User: This is a 79-residue minibinder designed against a COQ10 START domain-containing protein (coenzyme Q-binding protein) from Anaplasma. How does it sit?

Target: MPVWWNRFAGEEALAFSAEQLFSIVLDVERYPEFLPWCKEVRVVSRDGSSLVAEVVAGFLSLRGGYTSHVSFCPPRDSQPGWVKVQSTDGVFRLLQSEWRFLPMGSEKTLVKFCIKFSFRQKILQITFDVAADVAKHRIMRAFRARAYELFGNKDLGR

Starting design: DDEEKERLIEAFREALELLERAAEEEMRKIAELEKRLERAGDDEEEREELEEMIEMHKENANDIGYVYFINKDILEELE

Predicted structure:
């Protein structure tokens, strides 16, 4: 599932393998379990290098939706993995994003993320710009927390 | 730090006001279109066009509501 960022690019090194982090990003039907403001995701088709998902983004009783077209390449040994997302419907006039997973050894990965989007309604673009930095941090924190939940060693916490 | 936080809080309040006004405009358009639909009679082409316009404005209002609640949720954490 794409996340709500303005035109943004960032990177972070995480203490997990590229394969682990790639699997979290690609498992889009699990996004409602940990991402804020994501209500429902349903994969409607999938093949070996792409999938199409219907995304319901919502809060309380309000719902927005869009179709996410995802292409991907798993990491292989020292080669980076990637996930690319595009949507041109629903709330978005255009959404494009890319995740890259660059191995830094077997248990550490440099994650690069970029996103570009515009809403179909200009007022949404303007008013979401206020939230964008905070939303980015909340979503990235949720993603990190998910990695620890799935792959972390509890004896190493705290 | 406090001055930056206060500026951010005001920016969220302004965003919420803009979104409220945008939602009210969508609801006003829906109400007017619904009155026209009640008066359309047997003209199926006009009825279909009005129903499509109503659905478009409902979708607009839902999208506005989504961004409104993201901004409101964040503002509540800042305050």
């Amino acid at each position: 599932m794409p996340v709500w960022w303005n035109r943004f690019a960032g990177e972070e090194a995480l203490a997990f393998s590229a394969e682990q982090l790639f699997s979290i990003v690609l498992d889009v039907e699990r996004y409602p379990e940990f991402l804020p403001w994501c209500k429902e995701v349903r994969v409607v088709s999938r093949d070996g290098s792409s999938l199409v998902a219907e995304v319901v983004a919502g809060f309380l009783s309000l719902r927005g939706g869009y179709t996410s077209h995802v292409s991907f390449c798993p990491p292989r040994d020292s080669q980076p993995g990637w996930v690319k997302v595009q949507s041109t419907d629903g709330v978005f006039r255009l959404l494009q994003s890319e995740w890259r997973f660059l191995p830094m050894g077997s248990e550490k990965t440099l994650v690069k993320f970029c996103i570009k989007f515009s809403f179909r309604q200009k007022i949404l673009q303007i008013t979401f710009d206020v939230a964008a930095d905070v939303a980015k941090h909340r979503i990235m924190r949720a993603f990190r927390a998910r990695a620890y939940e799935l792959f972390g060693n509890k004896d190493l916490g705290r | 730090d406090d001055e930056e936080k206060e500026r951010l809080i005001e920016a969220f309040r302004e965003a919420l006001e803009l979104l409220e006004r945008a939602a009210e405009e969508e609801m006003r358009k829906i109400a007017e279109l619904e009155k026209r639909l009640e008066r359309a009679g047997d003209d199926e082409e006009e009825r279909e066009e009005l129903e499509e316009m109503i659905e478009m404005h409902k979708e607009n209002a839902n999208d506005i509501g989504y961004v409104y609640f993201i901004n409101k949720d964040i503002l509540e954490e800042l305050e």

Expert: Every structure and binding effect here is computed, not measured. The binder's first helix lays F12, A15, L18, L19 and A22 along the target helix bearing I123, T127, V130 and A131. Its second helix sets Y66, V67, F69 and I70 among target W37, A57, F59, L124 and F128, while binder D73 and E77 pair with target R138.

User: What does a step with binder mutations N60V, D73T and I74A do?

Expert: N60 hydrogen-bonds to target Q121's backbone, D73 bonds to target W37 and R138, and I74 rests against target W37, A131 and V134. Predicted binding is far weaker, with no reliable pose. Removing polar anchors and hydrophobic bulk together probably costs too much.

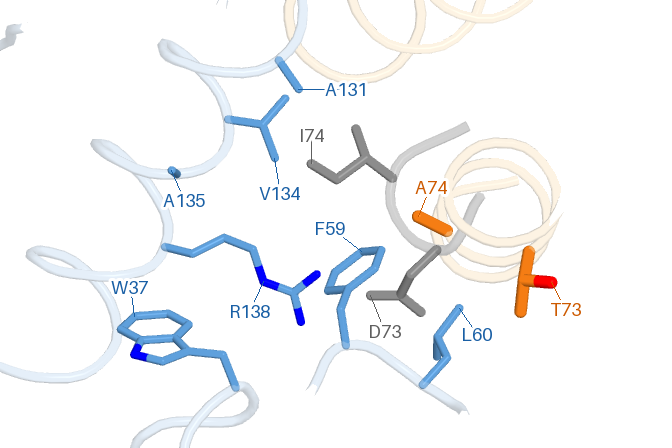
I74A and D73T near target W37, V134 and R138, with old side chains gray, new ones orange and target residues blue. Only one of the repeated predictions is pictured each time, with dashes for its possible hydrogen bonds; the text counts only contacts that most of the models share.

User: And A11S, Y66K and D73E?

Expert: A11 grazes target V130, Y66 covers target A57 and G58 and bonds to W37's backbone, and D73 holds target W37 and R138. The variant ranks far worse and finds no clear placement. Lysine may poorly replace a buried ring, and glutamate may overreach.

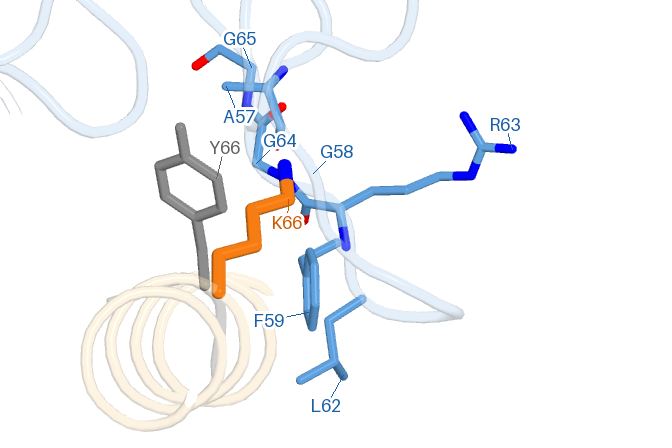
Y66K overlaid on the earlier pose, near target A57 and G58.

User: What about I64L with N71V?

Expert: I64 lies against target Q121 and L124, while N71 brushes target T127, F128, V130 and A131. The pair is predicted to impair binding severely, leaving the pose uncertain. Leucine's different branching or the loss of asparagine's amide could be responsible.

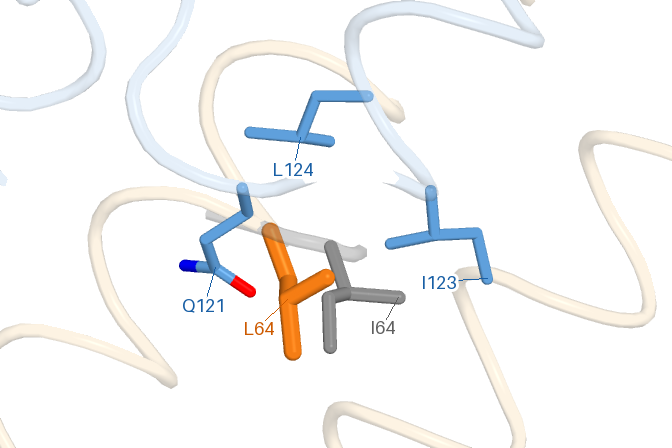
I64L beside target Q121 and L124.

User: How do A11R, Y66W and V67I fare?

Expert: A11 skims target V130, Y66 meets target W37, A57 and G58, and V67 touches target L124 and F128. Predicted binding is essentially unchanged, so the starting design remains the current lead. R11 contacts target V130, W66 spreads to target L62, R63 and V91, and I67 reaches target F119. Lost hydrogen bonds from positions 66 and 73 to target W37 may offset this.

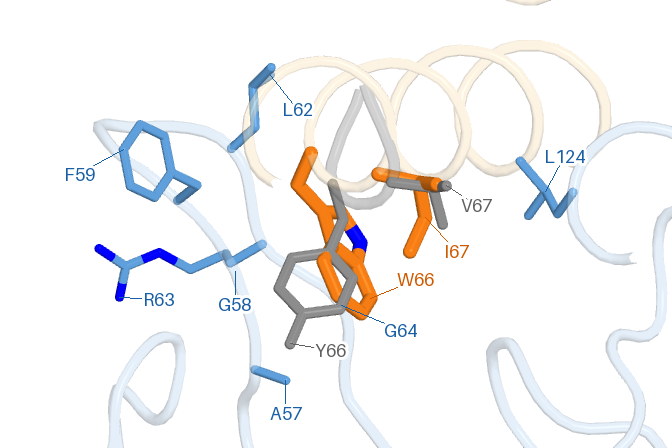
Y66W and V67I near target A57, G58, L62 and L124.

User: Suppose we take E26A, F69Y and I74K?

Expert: E26 hardly reaches target Q121, F69 leans on target F59 and L62, and I74 covers target W37, A131 and V134. These are predicted to destabilize the complex greatly, and no dependable pose emerges. Lysine's charge in that nonpolar patch is a plausible cause.

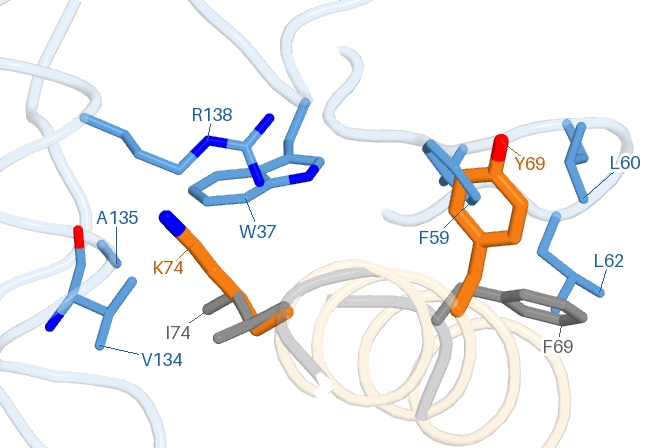
I74K and F69Y overlaid on the earlier pose, near target W37, F59 and V134.

User: What happens with A15Y and A22E?

Expert: These alanines face target T127 and I123, respectively. The design ranks much worse, with its position unresolved. Closely packed helices probably leave little room for a ring or a charged side chain.

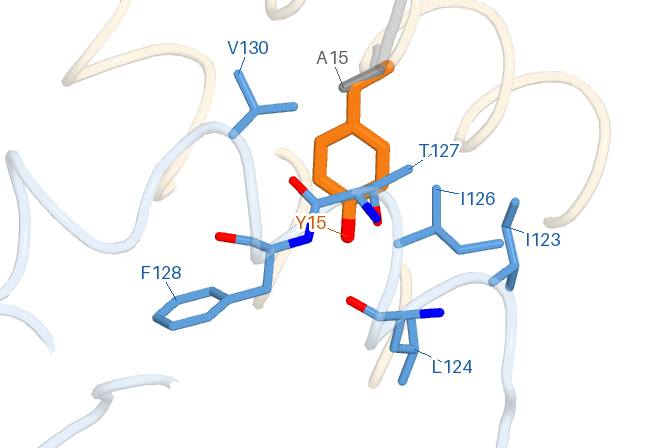
A15Y overlaid on the earlier pose, near target T127 and V130.

User: And D63G with I64V?

Expert: D63 sits against target V91, and I64 against target Q121 and L124. The pair is predicted to improve binding and becomes the current lead. G63 only grazes the target, and V64 keeps target L124. Binder V67 gains target T127 and F69 shifts from target L62 to W37, although N60 loses its hydrogen bond. Removing bulk, and a charge beside a valine, may let the helix settle closer.

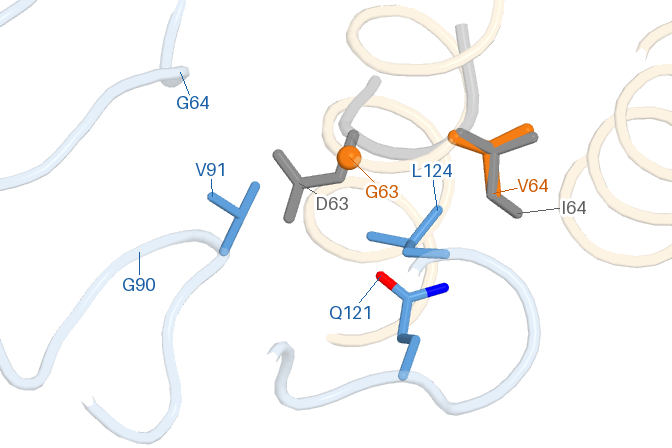
D63G and I64V near target V91, Q121 and L124.

User: From there, what about E59K, G63K and Y66F?

Expert: E59 skims target Q121, G63 skims target V91, Q121 and L124, and Y66 bonds to target W37's backbone. Predicted binding is much weaker, without a trustworthy pose. Lysine may crowd position 63, and phenylalanine lacks tyrosine's hydrogen-bonding hydroxyl.

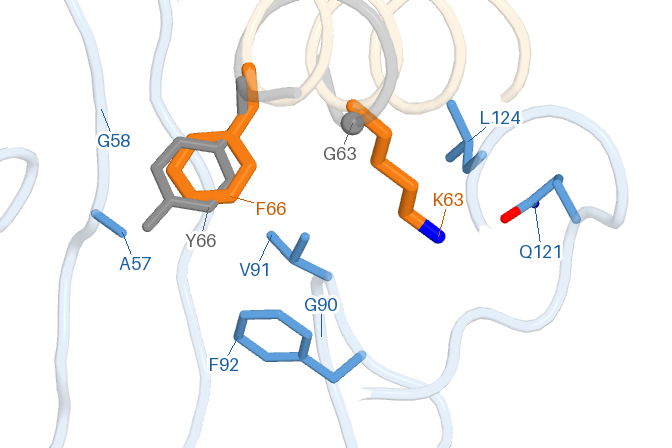
Y66F and G63K near target A57, V91 and Q121.

User: What do L19I, E55L and F69W do?

Expert: L19 touches target T127, E55 has no lasting partner, and F69 lies against target W37 and F59. The variant ranks far worse. I19 keeps its contact and L55 makes none, while W69 trades target F59 for K39. Binder N71 also loses a hydrogen bond to target T127's backbone. The larger ring may fit poorly.

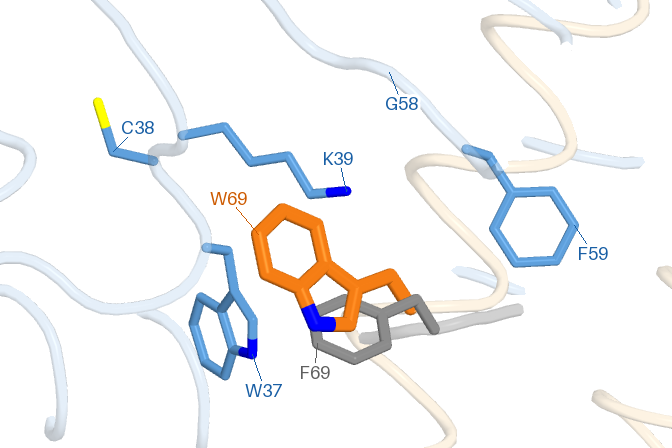
F69W near target W37, K39 and F59.

User: How about L18H, A61V and N62Y?

Expert: L18 covers target I123 and T127, A61 has no steady partner, and N62 brushes target R63 and G64. They are predicted to impair binding heavily, and no pose is convincing. Histidine may be too polar for its site, or tyrosine too bulky against the target strand.

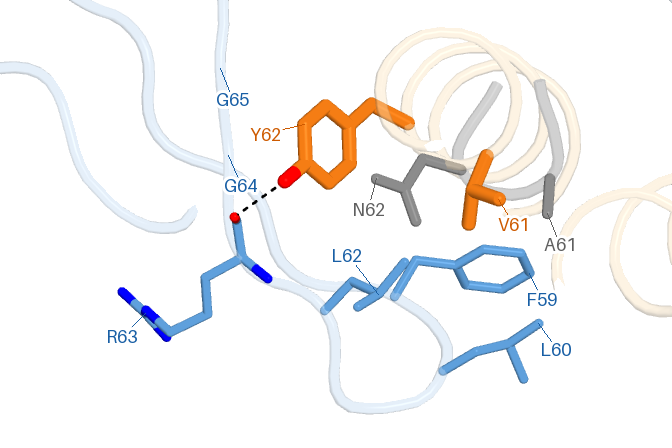
N62Y and A61V near target L62, R63 and G64.

User: And N60L with F69L?

Expert: N60 rests on target Q121, and F69 on target W37 and F59. Predicted binding is far weaker. L60 keeps its partner, but L69 scarcely reaches either ring, suggesting that leucine cannot replace phenylalanine's broad aromatic face.

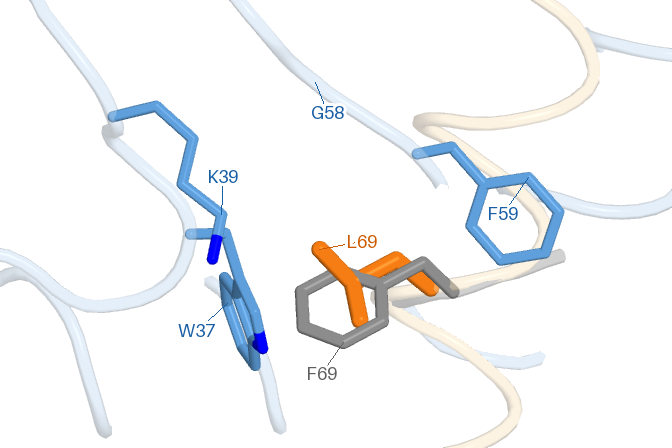
F69L near target W37 and F59.

User: What comes of L19Y, N60Q and G65W?

Expert: L19 meets target T127, N60 meets target Q121, and G65 grazes target F59. The set is predicted to destabilize the complex severely, with no reliable placement. The new rings may be too large for these spaces.

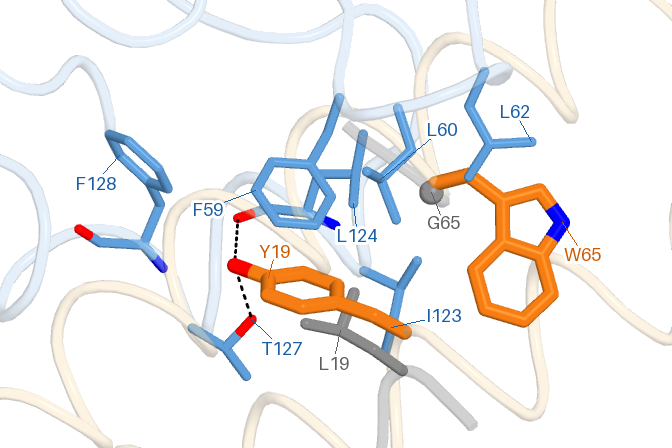
L19Y and G65W near target F59, L62 and T127.

User: What if N60Q comes with Y66W and V67I?

Expert: N60 contacts target Q121, Y66 meets target W37, A57 and G58, and V67 touches target L124, T127 and F128. Predicted binding is stronger, making this the current lead. Q60 keeps its partner. W66 retains the bond to target W37's backbone and reaches target V91 and F92, while I67 adds target F119. Fuller hydrophobic packing probably helps. Y66W and V67I brought no net gain alongside A11R earlier, so their setting seems to matter, perhaps through the smaller residues at 63 and 64.

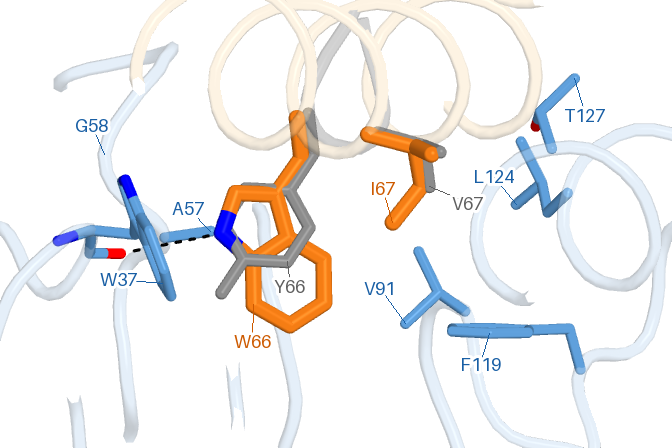
Y66W and V67I near target W37, V91, F119 and L124.

User: What about L8I and D73K?

Expert: L8 skims target V130, while D73 hydrogen-bonds to target W37 and forms a salt bridge with R138. The pair ranks much worse. I8 makes no steady contact, and K73 swaps both bonds for contact with target P36. Binder W66 and N71 also lose their hydrogen bonds. A positive charge facing arginine is the likely problem.

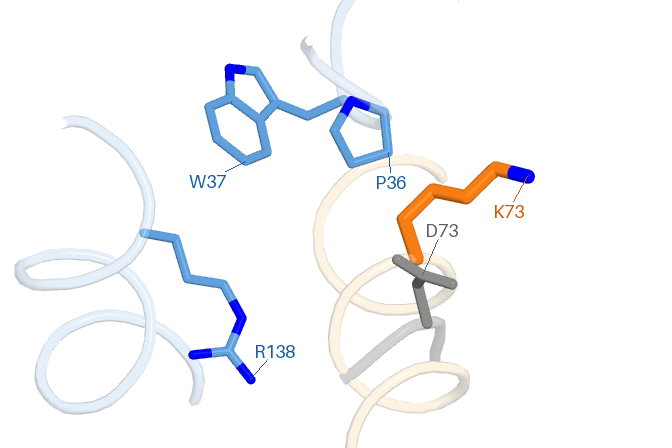
D73K near target P36, W37 and R138.

User: And E59T, Q60N and N62G?

Expert: E59 pairs with target R63, Q60 touches target Q121, and N62 touches target L60. Together they are predicted to stabilize the complex, and the variant becomes the current lead. T59 gives up the salt bridge to rest on target G90, and the restored N60 keeps target Q121. G62 lies lightly along target A57, G58 and L62 to G64, and binder K72 gains target F59. Smaller side chains may fit this surface more closely, though no single mutation can be credited.

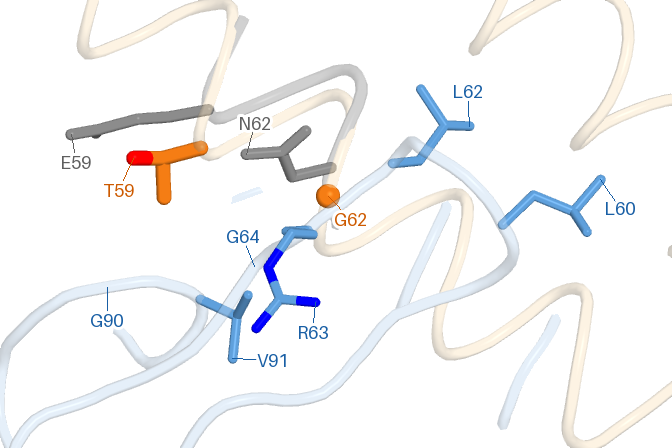
N62G and E59T near target L60, R63, G64 and G90.

User: How do A11L and A15V do?

Expert: A11 brushes target V130, and A15 faces target T127. Predicted binding is far weaker. Both new side chains press on target V130, but binder L18 loses target T127 and D73 loses target W37. The added bulk may push the binder out of alignment.

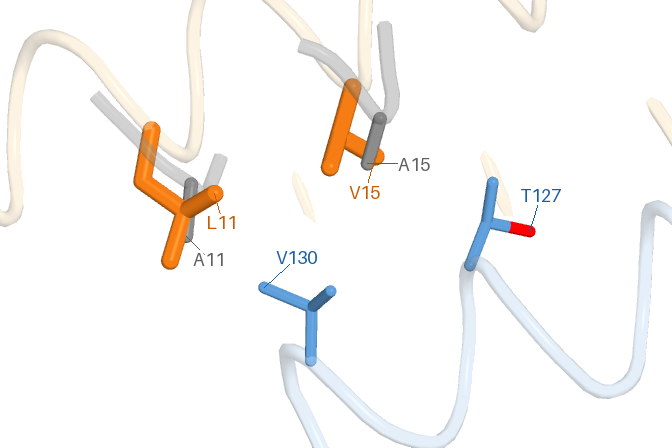
A15V and A11L near target T127 and V130.

User: What of A23L, N60S and V64Q?

Expert: A23 grazes target L62, N60 contacts target Q121, and V64 contacts target L124. The variant ranks about the same and is not carried forward. L23 settles against target L62, while S60 and Q64 hydrogen-bond to target Q121. Binder L18 loses target I123 and T59 loses target G90, perhaps cancelling the gains.

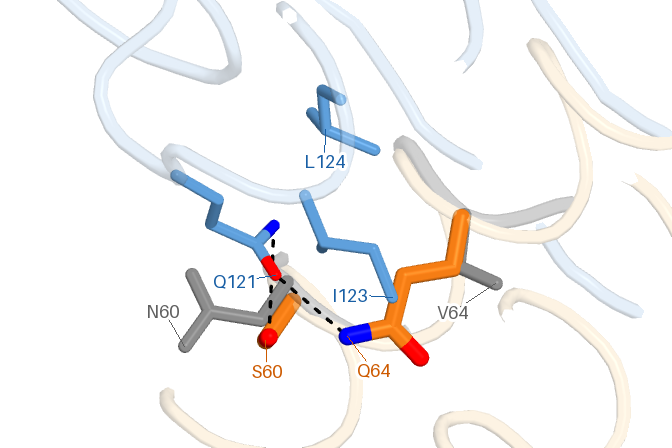
V64Q and N60S near target Q121 and L124.

User: And T59I, G65L and D73R?

Expert: T59 rests on target G90, G65 skims target G58, F59 and L62, and D73 anchors target W37 and R138. These are predicted to impair binding greatly. I59 only brushes target R63, L65 meets target L62, and R73 turns to target P36. Binder Y68 and K72 lose target F59. Charge reversal probably hurts again, and leucine may crowd the strand.

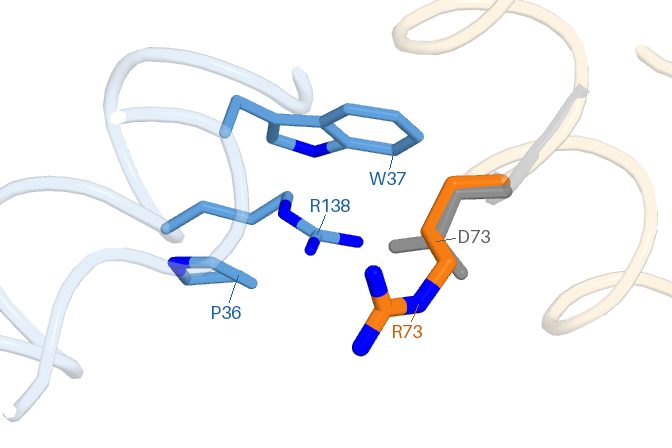
D73R near target P36, W37 and R138.

User: What about Y68F, F69R and N71Y?

Expert: Y68 touches target F59, F69 touches target W37 and F59, and N71 bonds to target T127's backbone. The design ranks far worse. F68 has no steady partner, and R69 merely grazes target P36. Y71 lodges against target T127, F128 and A131, bonding to F128's backbone, while binder I67 loses target T127 and F128. Lost aromatic packing and crowding could both contribute.

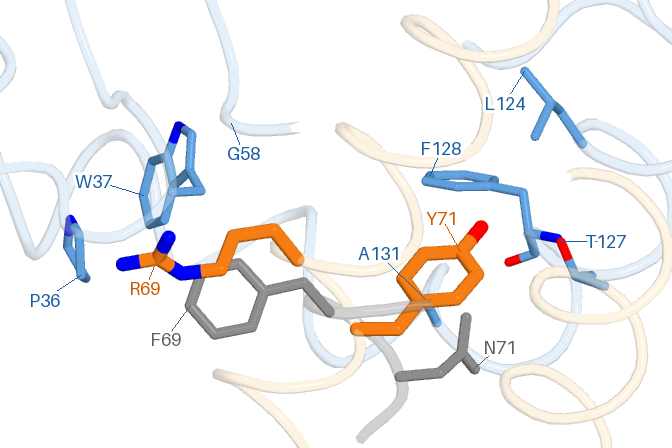
N71Y and F69R near target P36, W37, T127 and F128.

User: Which design is best overall, and what does this target want?

Expert: The best carries E59T, N62G, D63G, I64V, Y66W and V67I. It ranks far better than the start, with a confidently predicted interface.

Final design: DDEEKERLIEAFREALELLERAAEEEMRKIAELEKRLERAGDDEEEREELEEMIEMHKTNAGGVGWIYFINKDILEELE

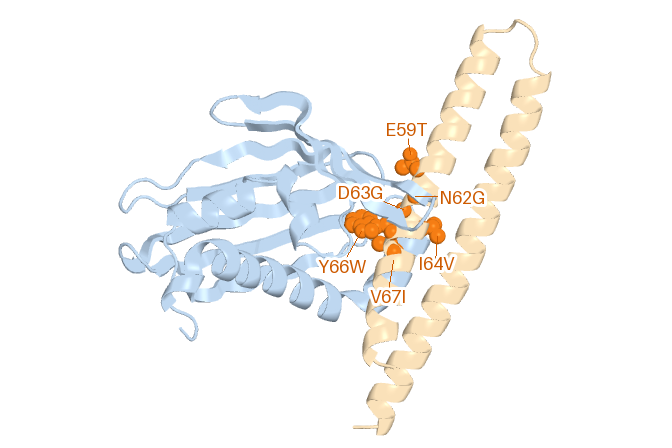
The final complex, with the target pale blue, the binder pale orange and side chains that differ from the start as orange spheres.

Because the mutations come in groups, the preferences at individual positions are inferences. The predictions favor a hydrophobic core on the binder's second helix: W66 reaching target A57, V91 and F92 while bonding to W37's backbone, I67 against target F119, L124 and F128, and I70 and I74 beside target W37. Phenylalanine suits position 69, against target W37 and F59, as every variant replacing it ranks far worse.

Around that core, they favor D73 and E77 facing target R138, N71 bonding to target T127's backbone, and small residues at binder positions 59, 62, 63 and 65. Positions 60 and 64 appear to tolerate some polar alternatives near target Q121. On the first helix, F12, L18 and L19 supply nonpolar packing, with a small alanine at 15.

The predictions argue against positive charge at binder positions 69, 73 and 74, and against added bulk at 15, 62, 63 and 65, where fresh contacts may come at the cost of the overall fit.